# Reshaping a minibinder for RNA polymerase subunit G

The starting design is an 89-residue minibinder that lays a strand and two helices against subunit G of the DNA-directed RNA polymerase from Fervidicoccus. All structures and binding outcomes here are computed, and none has been tested experimentally.

Target sequence: MTMTSLKFENLEISKISPSIIPSVFESIARSPAGLEVTFEFHAKMQLSYKEGEKLSLSISSQRLEPSGPSSLCGKATLYSIKQKEGKLIYLFSAGGLILRLSSPSQLEGLEVSTDYYFCIDMV

Starting binder: QKIYYIDNFELYQYASEIAKKFLKKILKLFKEFKSNNKKGEEFKKELKKVLQKYLKKLEKKLKKNGDDDFYTISAIDMAYRIYEDFFDD

Here is the predicted structure of the unmutated complex.
């Protein structure tokens, strides 16, 4: 079993919009290093994300603890990795909600059909 | 501090369980097709059959429970999303 621990800092929310799933919103956040993270959250979670806010994302083979004033955590399955326009797109499903990473380079330690714990923490 | 664990959100739990089962079926089918060296078009057709079977079951449940069954509506939309995201560029 590969032990994986990834941390992405300084993700800034650039857009929040409704998802195709009722009462679900999609947030897009980008880092200075060129990582784009798209994640969904439900209106009833009462998470107050807005454009310009800074986030960090942690992905681990082991359970994570939230570390910010507002956090979304869960367990997600990496079900596909795609290569498009020089970027690698990592598609995770957190019980049907999206966690999508668009990375300019390969992220180490991630395997398709594998479950990971994640936390998105507001900083 | 507001902390949400997706696995513990009750509305999401029903839809999440169905989406997880559908995703496991997709990944098993993908592994079988890869082992048999079949082409993506044939795999996409078989996966669509799996999706349609799940949708038929969910649509029946929605008809029984009514149009305000947001649990079943969410599961339907999640199944479509996984199908589209898995294969589409």
């Amino acid at each position: 079993m590969t032990m994986t621990s990834l941390k992405f800092e300084n993700l800034e929310i650039s857009k929040i919009s409704p998802s195709i799933i009722p009462s679900v919103f999609e947030s897009i956040a980008r880092s200075p290093a060129g990582l784009e993270v798209t994640f969904e959250f439900h209106a009833k979670m009462q998470l107050s994300y807005k454009e310009g806010e800074k986030l960090s994302l942690s992905i681990s083979s082991q359970r994570l603890e939230p570390s910010g004033p507002s956090s979304l955590c869960g367990k997600a399955t990496l079900y596909s990795i795609k290569q498009k326009e020089g970027k690698l797109i990592y598609l995770f499903s957190a019980g049907g909600l999206i966690l999508r990473l668009s990375s300019p380079s390969q992220l180490e330690g991630l395997e398709v059909s594998t479950d990971y714990y994640f936390c998105i923490d507001m900083v | 501090q507001k902390i949400y664990y997706i696995d513990n959100f009750e509305l999401y739990q029903y839809a999440s369980e169905i989406a997880k089962k559908f995703l496991k079926k997709i990944l098993k089918l993908f592994k079988e097709f890869k082992s048999n060296n079949k082409k993506g078009e044939e795999f996409k057709k078989e996966l669509k059959k799996v999706l349609q079977k799940y949708l038929k079951k969910l649509e029946k449940k929605l008809k029984k429970n009514g149009d305000d069954d947001f649990y079943t509506i969410s599961a339907i939309d999640m199944a479509y999303r996984i199908y589209e995201d898995f294969f589409d560029d």

The binder's first strand pairs with the target's backbone at P69, S71 and C73, while binder Y4 and I6 rest on target L72. Helix 1 crosses target G95, T77 and Y79. Helix 3 covers target I21, with binder R81 forming a salt bridge to target E40 and binder D85 hydrogen-bonding to target Y79.

Each step makes changes to the binder and is compared with the baseline, the best design so far.

## Step 1: L27Q

L27Q on the binder sends predicted binding down against the baseline. This helix 1 leucine lies against target Y79 and S113. With glutamine, no reliable pose emerges, suggesting that the patch prefers a nonpolar partner.

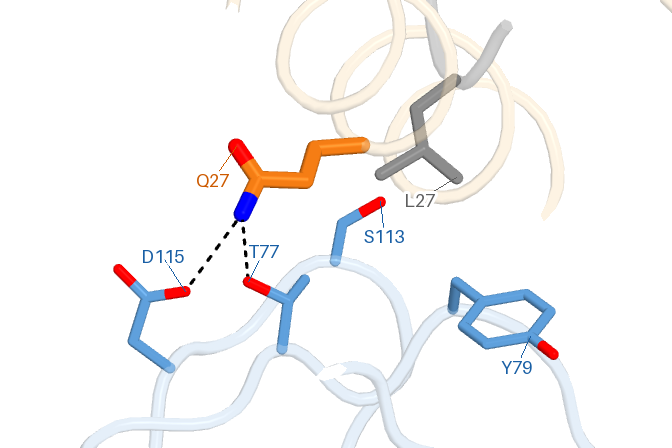
L27Q near target Y79 and S113, with the old side chain gray, the new one orange and target residues blue. These views use one predicted model apiece and draw its polar contacts as dashes; the discussion ignores those that don't recur across predictions.

## Step 2: Y4N, D77F, D85Q

Predicted affinity following Y4N, D77F and D85Q decreases. The original residues touch target M45 and L72, I21, and Y79, respectively. The variant has no trustworthy pose, and the changes cannot be judged separately.

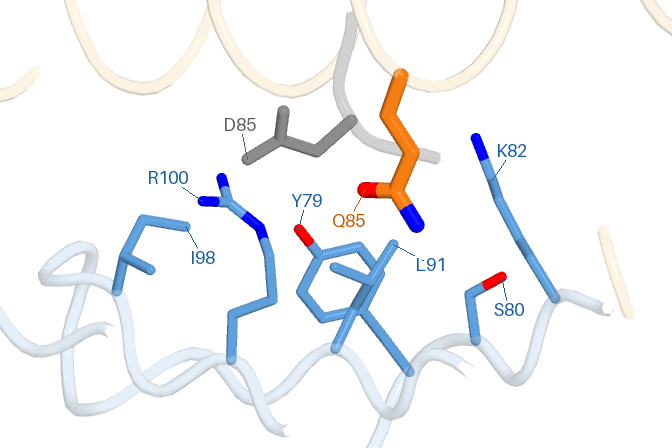
D85Q near target Y79, K82 and L91, with the variant laid onto the earlier pose.

## Step 3: A19V

For A19V, the prediction is much stronger binding, and it becomes the baseline. In helix 1, alanine only grazes target G95 and G96, whereas valine settles against G95. Glycine has no side chain, so the larger valine plausibly fills spare room, outweighing binder I73's lost contact with target P22.

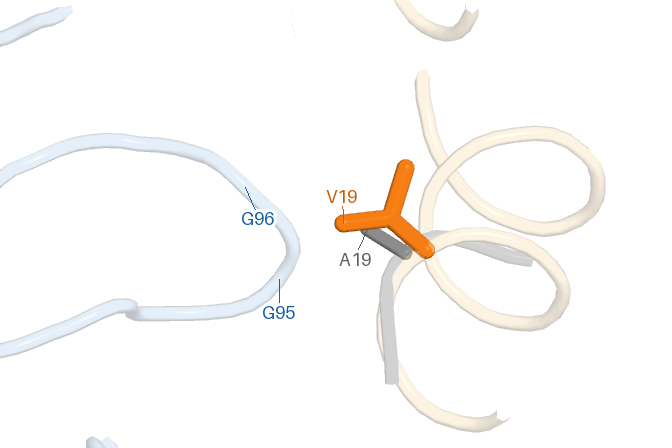
A19V beside target G95 and G96.

## Step 4: L29V, S74T, D88E

With L29V, S74T and D88E, predicted binding is down. Position 29 stays off the interface, 74 still only brushes target I21, and 88 keeps its backbone hydrogen bond to target K82. These similar contacts leave the decline unexplained.

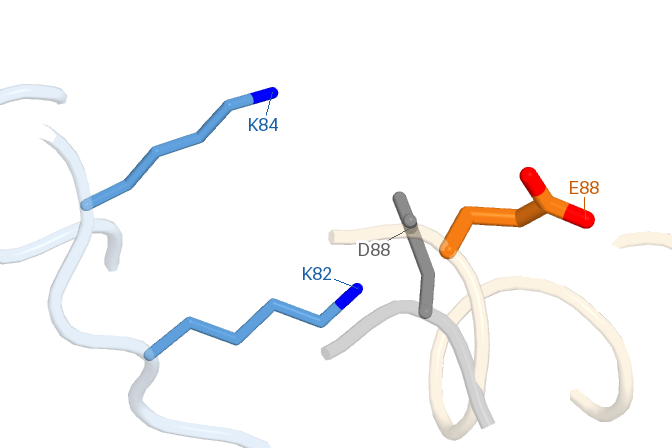
D88E near target K82 and K84.

## Step 5: F30K, D77F

Predicted affinity increases following F30K and D77F, and both carry forward. Position 30 has no lasting target contact either way. On helix 3, phenylalanine covers target I21 and P22, which aspartate hardly reaches in the baseline. A ring suits this hydrophobic loop, although F30K may also contribute.

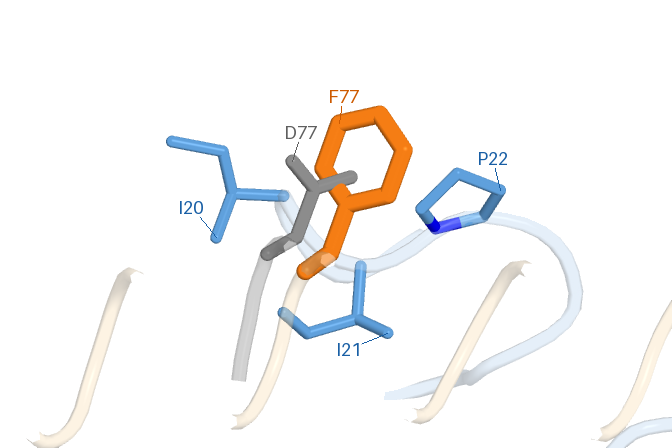
D77F beside target I20, I21 and P22.

## Step 6: L23A

For L23A, the prediction is much weaker binding. Leucine in helix 1 rests on target T77 and Y79, while alanine scarcely reaches the surface. Binder S16 and K20 also leave target G95, suggesting that leucine's bulk helps seat the helix.

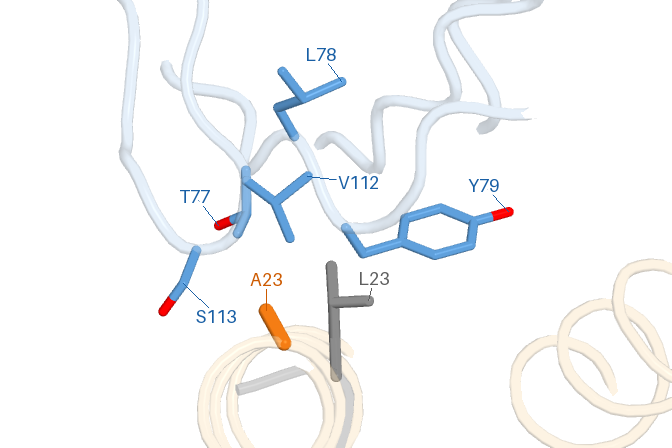
L23A near target T77, Y79 and S113, with the old binder laid onto the new pose.

## Step 7: I6E, F9Y

I6E and F9Y in the binder's loop bring predicted binding down. Glutamate touches target K75 but gives up isoleucine's packing on L72 and backbone pairing with C73. Tyrosine keeps target M45 but loses H42 and K44. Added polarity may suit this loop poorly.

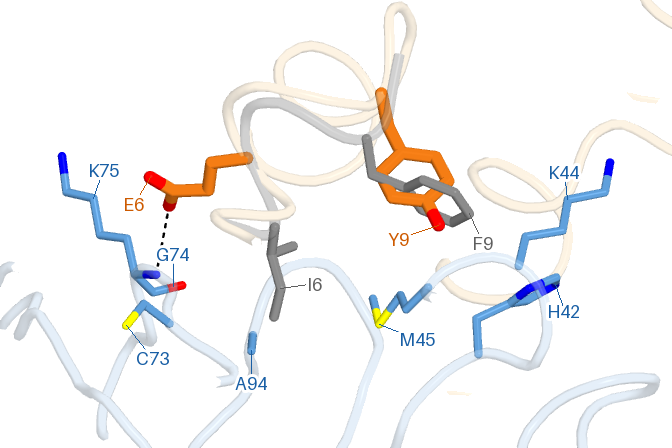
I6E and F9Y near target H42, K44, M45, C73 and K75.

## Step 8: Y5E, L23Y

Predicted affinity following Y5E and L23Y decreases sharply, with no dependable pose. Glutamate replaces a ring lying on target C73, while tyrosine might crowd the space leucine fills at target T77 and Y79. Either could be responsible.

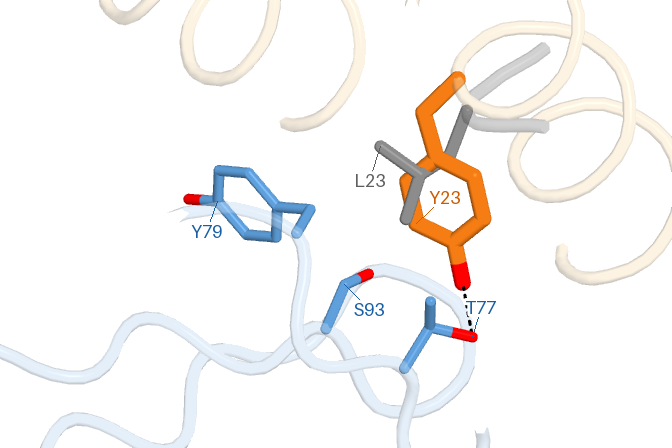
L23Y near target T77, Y79 and S93.

## Step 9: Y4P, D85Q

For Y4P with D85Q, the prediction is much weaker binding. Glutamine keeps the hydrogen bond to target Y79, though not the one to K82. Position 4 loses its pairing with target S71 and C73. Proline lacks a backbone NH, making strand disruption the likelier cause.

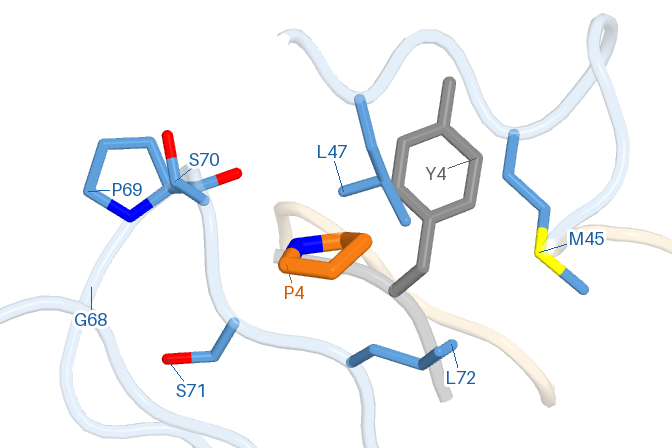
Y4P near target M45, L47, S71 and L72.

## Step 10: F9V, F70L, D85N

With F9V, F70L and D85N, predicted binding is far down and the pose is uncertain. Binder F70 is peripheral, but F9 spans target H42, K44 and M45, and D85 bonds to target Y79. Losing the ring at 9 or the charge at 85 could matter.

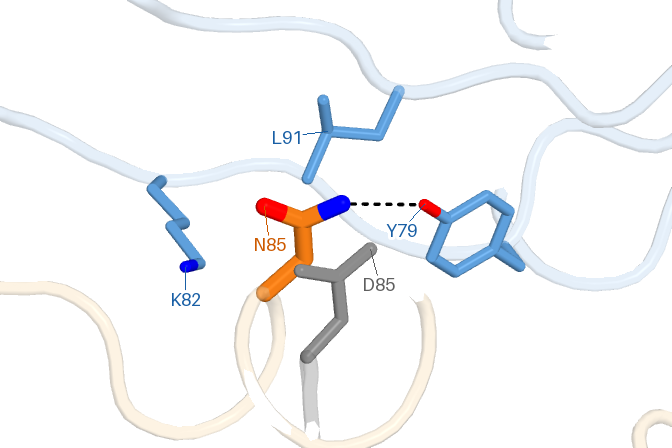
D85N near target Y79, K82 and L91.

## Step 11: K2Q

Predicted affinity is maintained following K2Q, and the baseline stays. Lysine's hydrogen bonds to target Q46 disappear, but glutamine pairs through its backbone with target P69 and S71. Strand pairing seems to matter more here than charge.

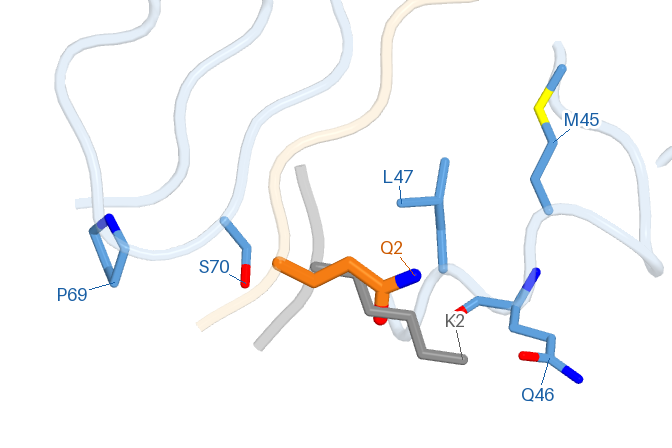
K2Q near target Q46, P69 and S70.

## Step 12: K2N, Y71D

For K2N with Y71D, the prediction is stronger binding, and both enter the baseline. Asparagine keeps a hydrogen bond to the backbone of target Q46 and pairs with P69 and S71. In helix 3, position 71 leaves target H42 and K44, while binder Y12 and F70 reach target P22. The gain may reflect this wider resettling.

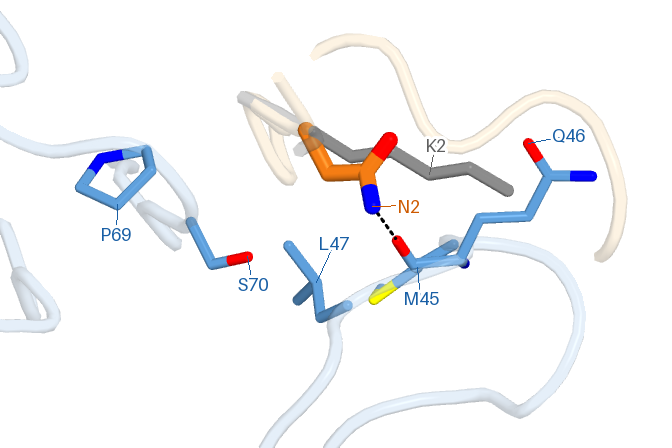
K2N near target Q46, P69 and S70.

## Step 13: Y4N, D7E

Y4N and D7E leave predicted binding flat, so neither is kept. Asparagine loses tyrosine's packing on target M45, L47 and L72 but hydrogen-bonds to the backbone of G68 and P69. Glutamate gains a salt bridge with target R63. The new polar contacts may offset the lost packing.

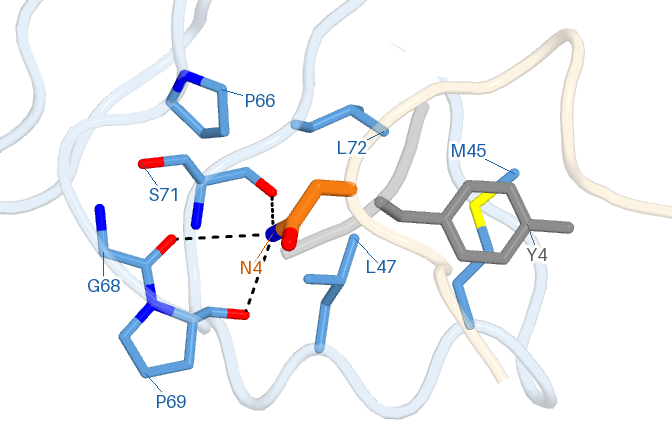
Y4N near target M45, G68, P69 and L72.

## Step 14: Y4N, Y12I

Predicted affinity following Y4N and Y12I decreases sharply. The pose shifts, N4 leaves the target, and the strand loses pairing. Isoleucine still touches target H42 but lacks tyrosine's hydrogen bonds to H42 and P22. Little appears to compensate this time.

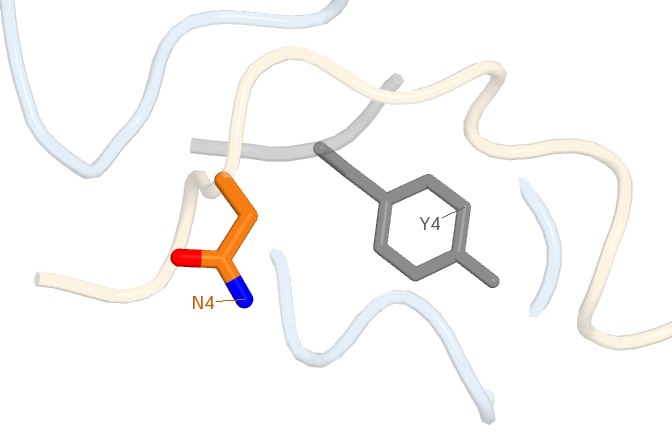
Y4N, with the old binder laid onto the new pose and no target residue close enough to draw.

## Step 15: Q1I, N2L, R81Q

For Q1I, N2L and R81Q, the prediction is much weaker binding. Isoleucine gains packing on target P69, but leucine loses the strand pairing. At 81, glutamine reduces the salt bridge with target E40 to a hydrogen bond and loses target I21 and G96. Two separate anchors appear weakened.

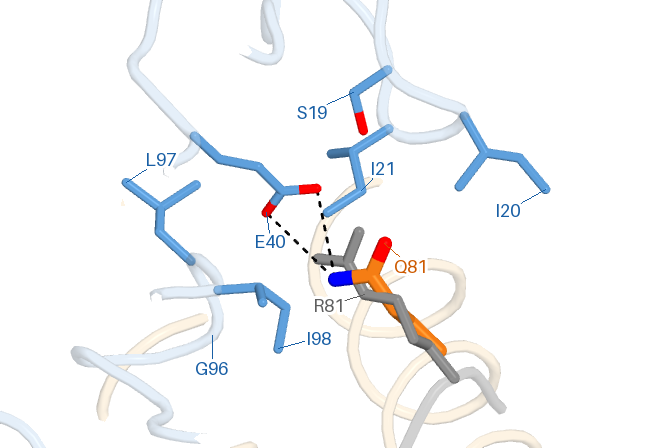
R81Q near target I21, E40, G96 and I98.

## Step 16: S16G, D85Q

With S16G and D85Q, predicted binding is down. Glycine loses serine's contact with target G95 and may loosen helix 1. Glutamine still lies against target Y79 but no longer hydrogen-bonds to it. Either loss could contribute.

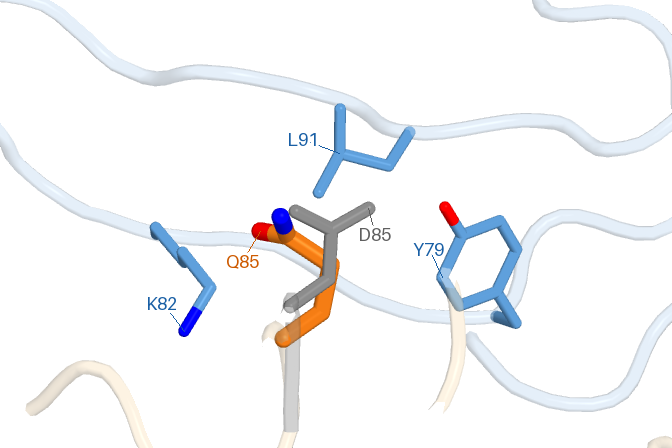
D85Q near target Y79, K82 and L91.

## Step 17: Y4N, R81Q

Predicted affinity following Y4N and R81Q decreases sharply. N4 loses target M45 and L72, and Q81 keeps only a hydrogen bond to target E40. Since Y4N is tolerated alongside D7E, suspicion falls on losing arginine's charge and reach, though neither change is isolated.

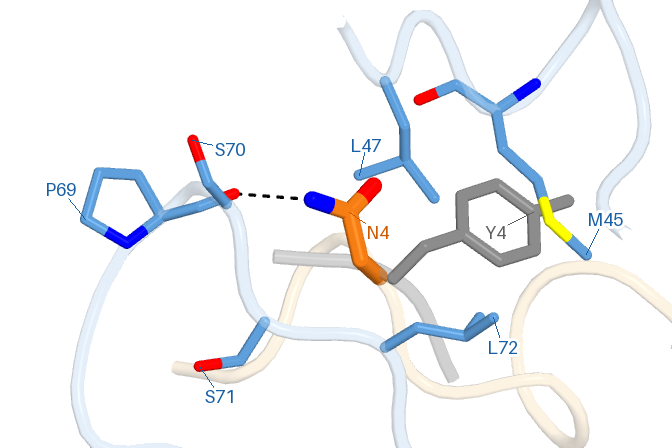
Y4N near target M45, L47, P69 and L72.

## Step 18: Y4F, Y12M, S74T

For Y4F, Y12M and S74T, the prediction is stronger binding, and all three carry forward. Phenylalanine preserves strand pairing and packing on target M45 and L72. Methionine trades tyrosine's hydrogen bonds for contact with target L97 while keeping H42, and threonine now rests on target I21. Better nonpolar fit may explain the shared gain.

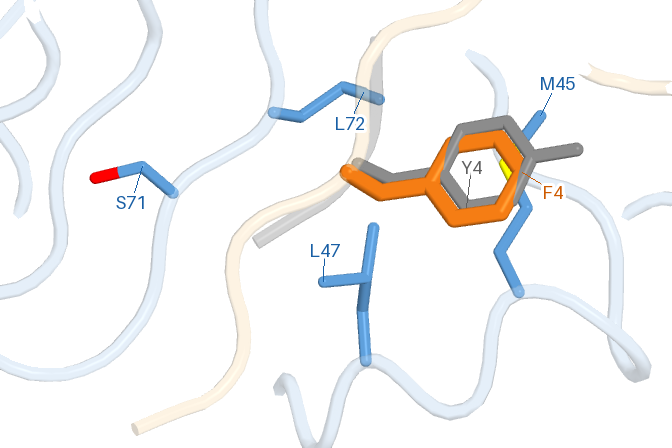
Y4F near target M45, L47, S71 and L72.

## Step 19: I6M, D7N

I6M and D7N send predicted binding far down. Isoleucine nestles among target L72, A94 and F118; methionine loses these contacts and the pairing with C73 as the pose shifts. Position 7 remains marginal, so losing isoleucine's branched shape is the likelier explanation.

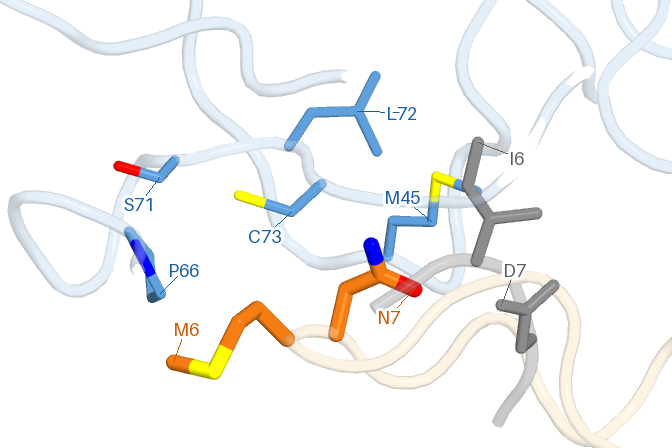
I6M and D7N near target M45, L72 and C73, with the old binder laid onto the new pose.

## The resulting design

The best design comes from step 18 and carries K2N, Y4F, Y12M, A19V, F30K, Y71D, S74T and D77F. It has a confidently modelled interface and is predicted to bind far better than the start.

Final binder: QNIFYIDNFELMQYASEIVKKFLKKILKLKKEFKSNNKKGEEFKKELKKVLQKYLKKLEKKLKKNGDDDFDTITAIFMAYRIYEDFFDD

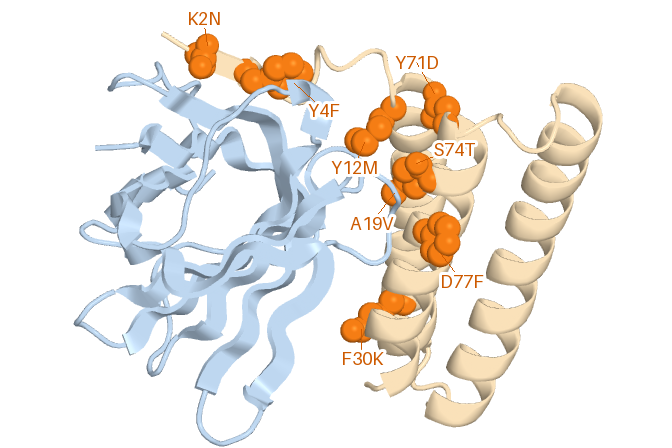
The final complex, with the target pale blue, the binder pale orange and changed side chains as orange spheres.

## What this target wants

The predictions favor an intact binder strand paired with target P69, S71 and C73, with a polar residue at 2, an aromatic ring at 4 and isoleucine at 6 against target L72. In the following loop, the favored design has phenylalanine at 9 and methionine at 12 over target H42.

On helix 1, single changes give the clearest evidence: valine at 19 near target G95, and leucines at 23 and 27 against target Y79. On helix 3, the predictions favor threonine at 74 and phenylalanine at 77 on target residues I20 to P22, arginine at 81 for target E40, and aspartate at 85 for target Y79, although these preferences rest on combined changes.

The predictions argue against shrinking binder L23 or making L27 polar. Less directly, they discourage proline in the strand, replacing I6, and removing the charge at 81 or 85.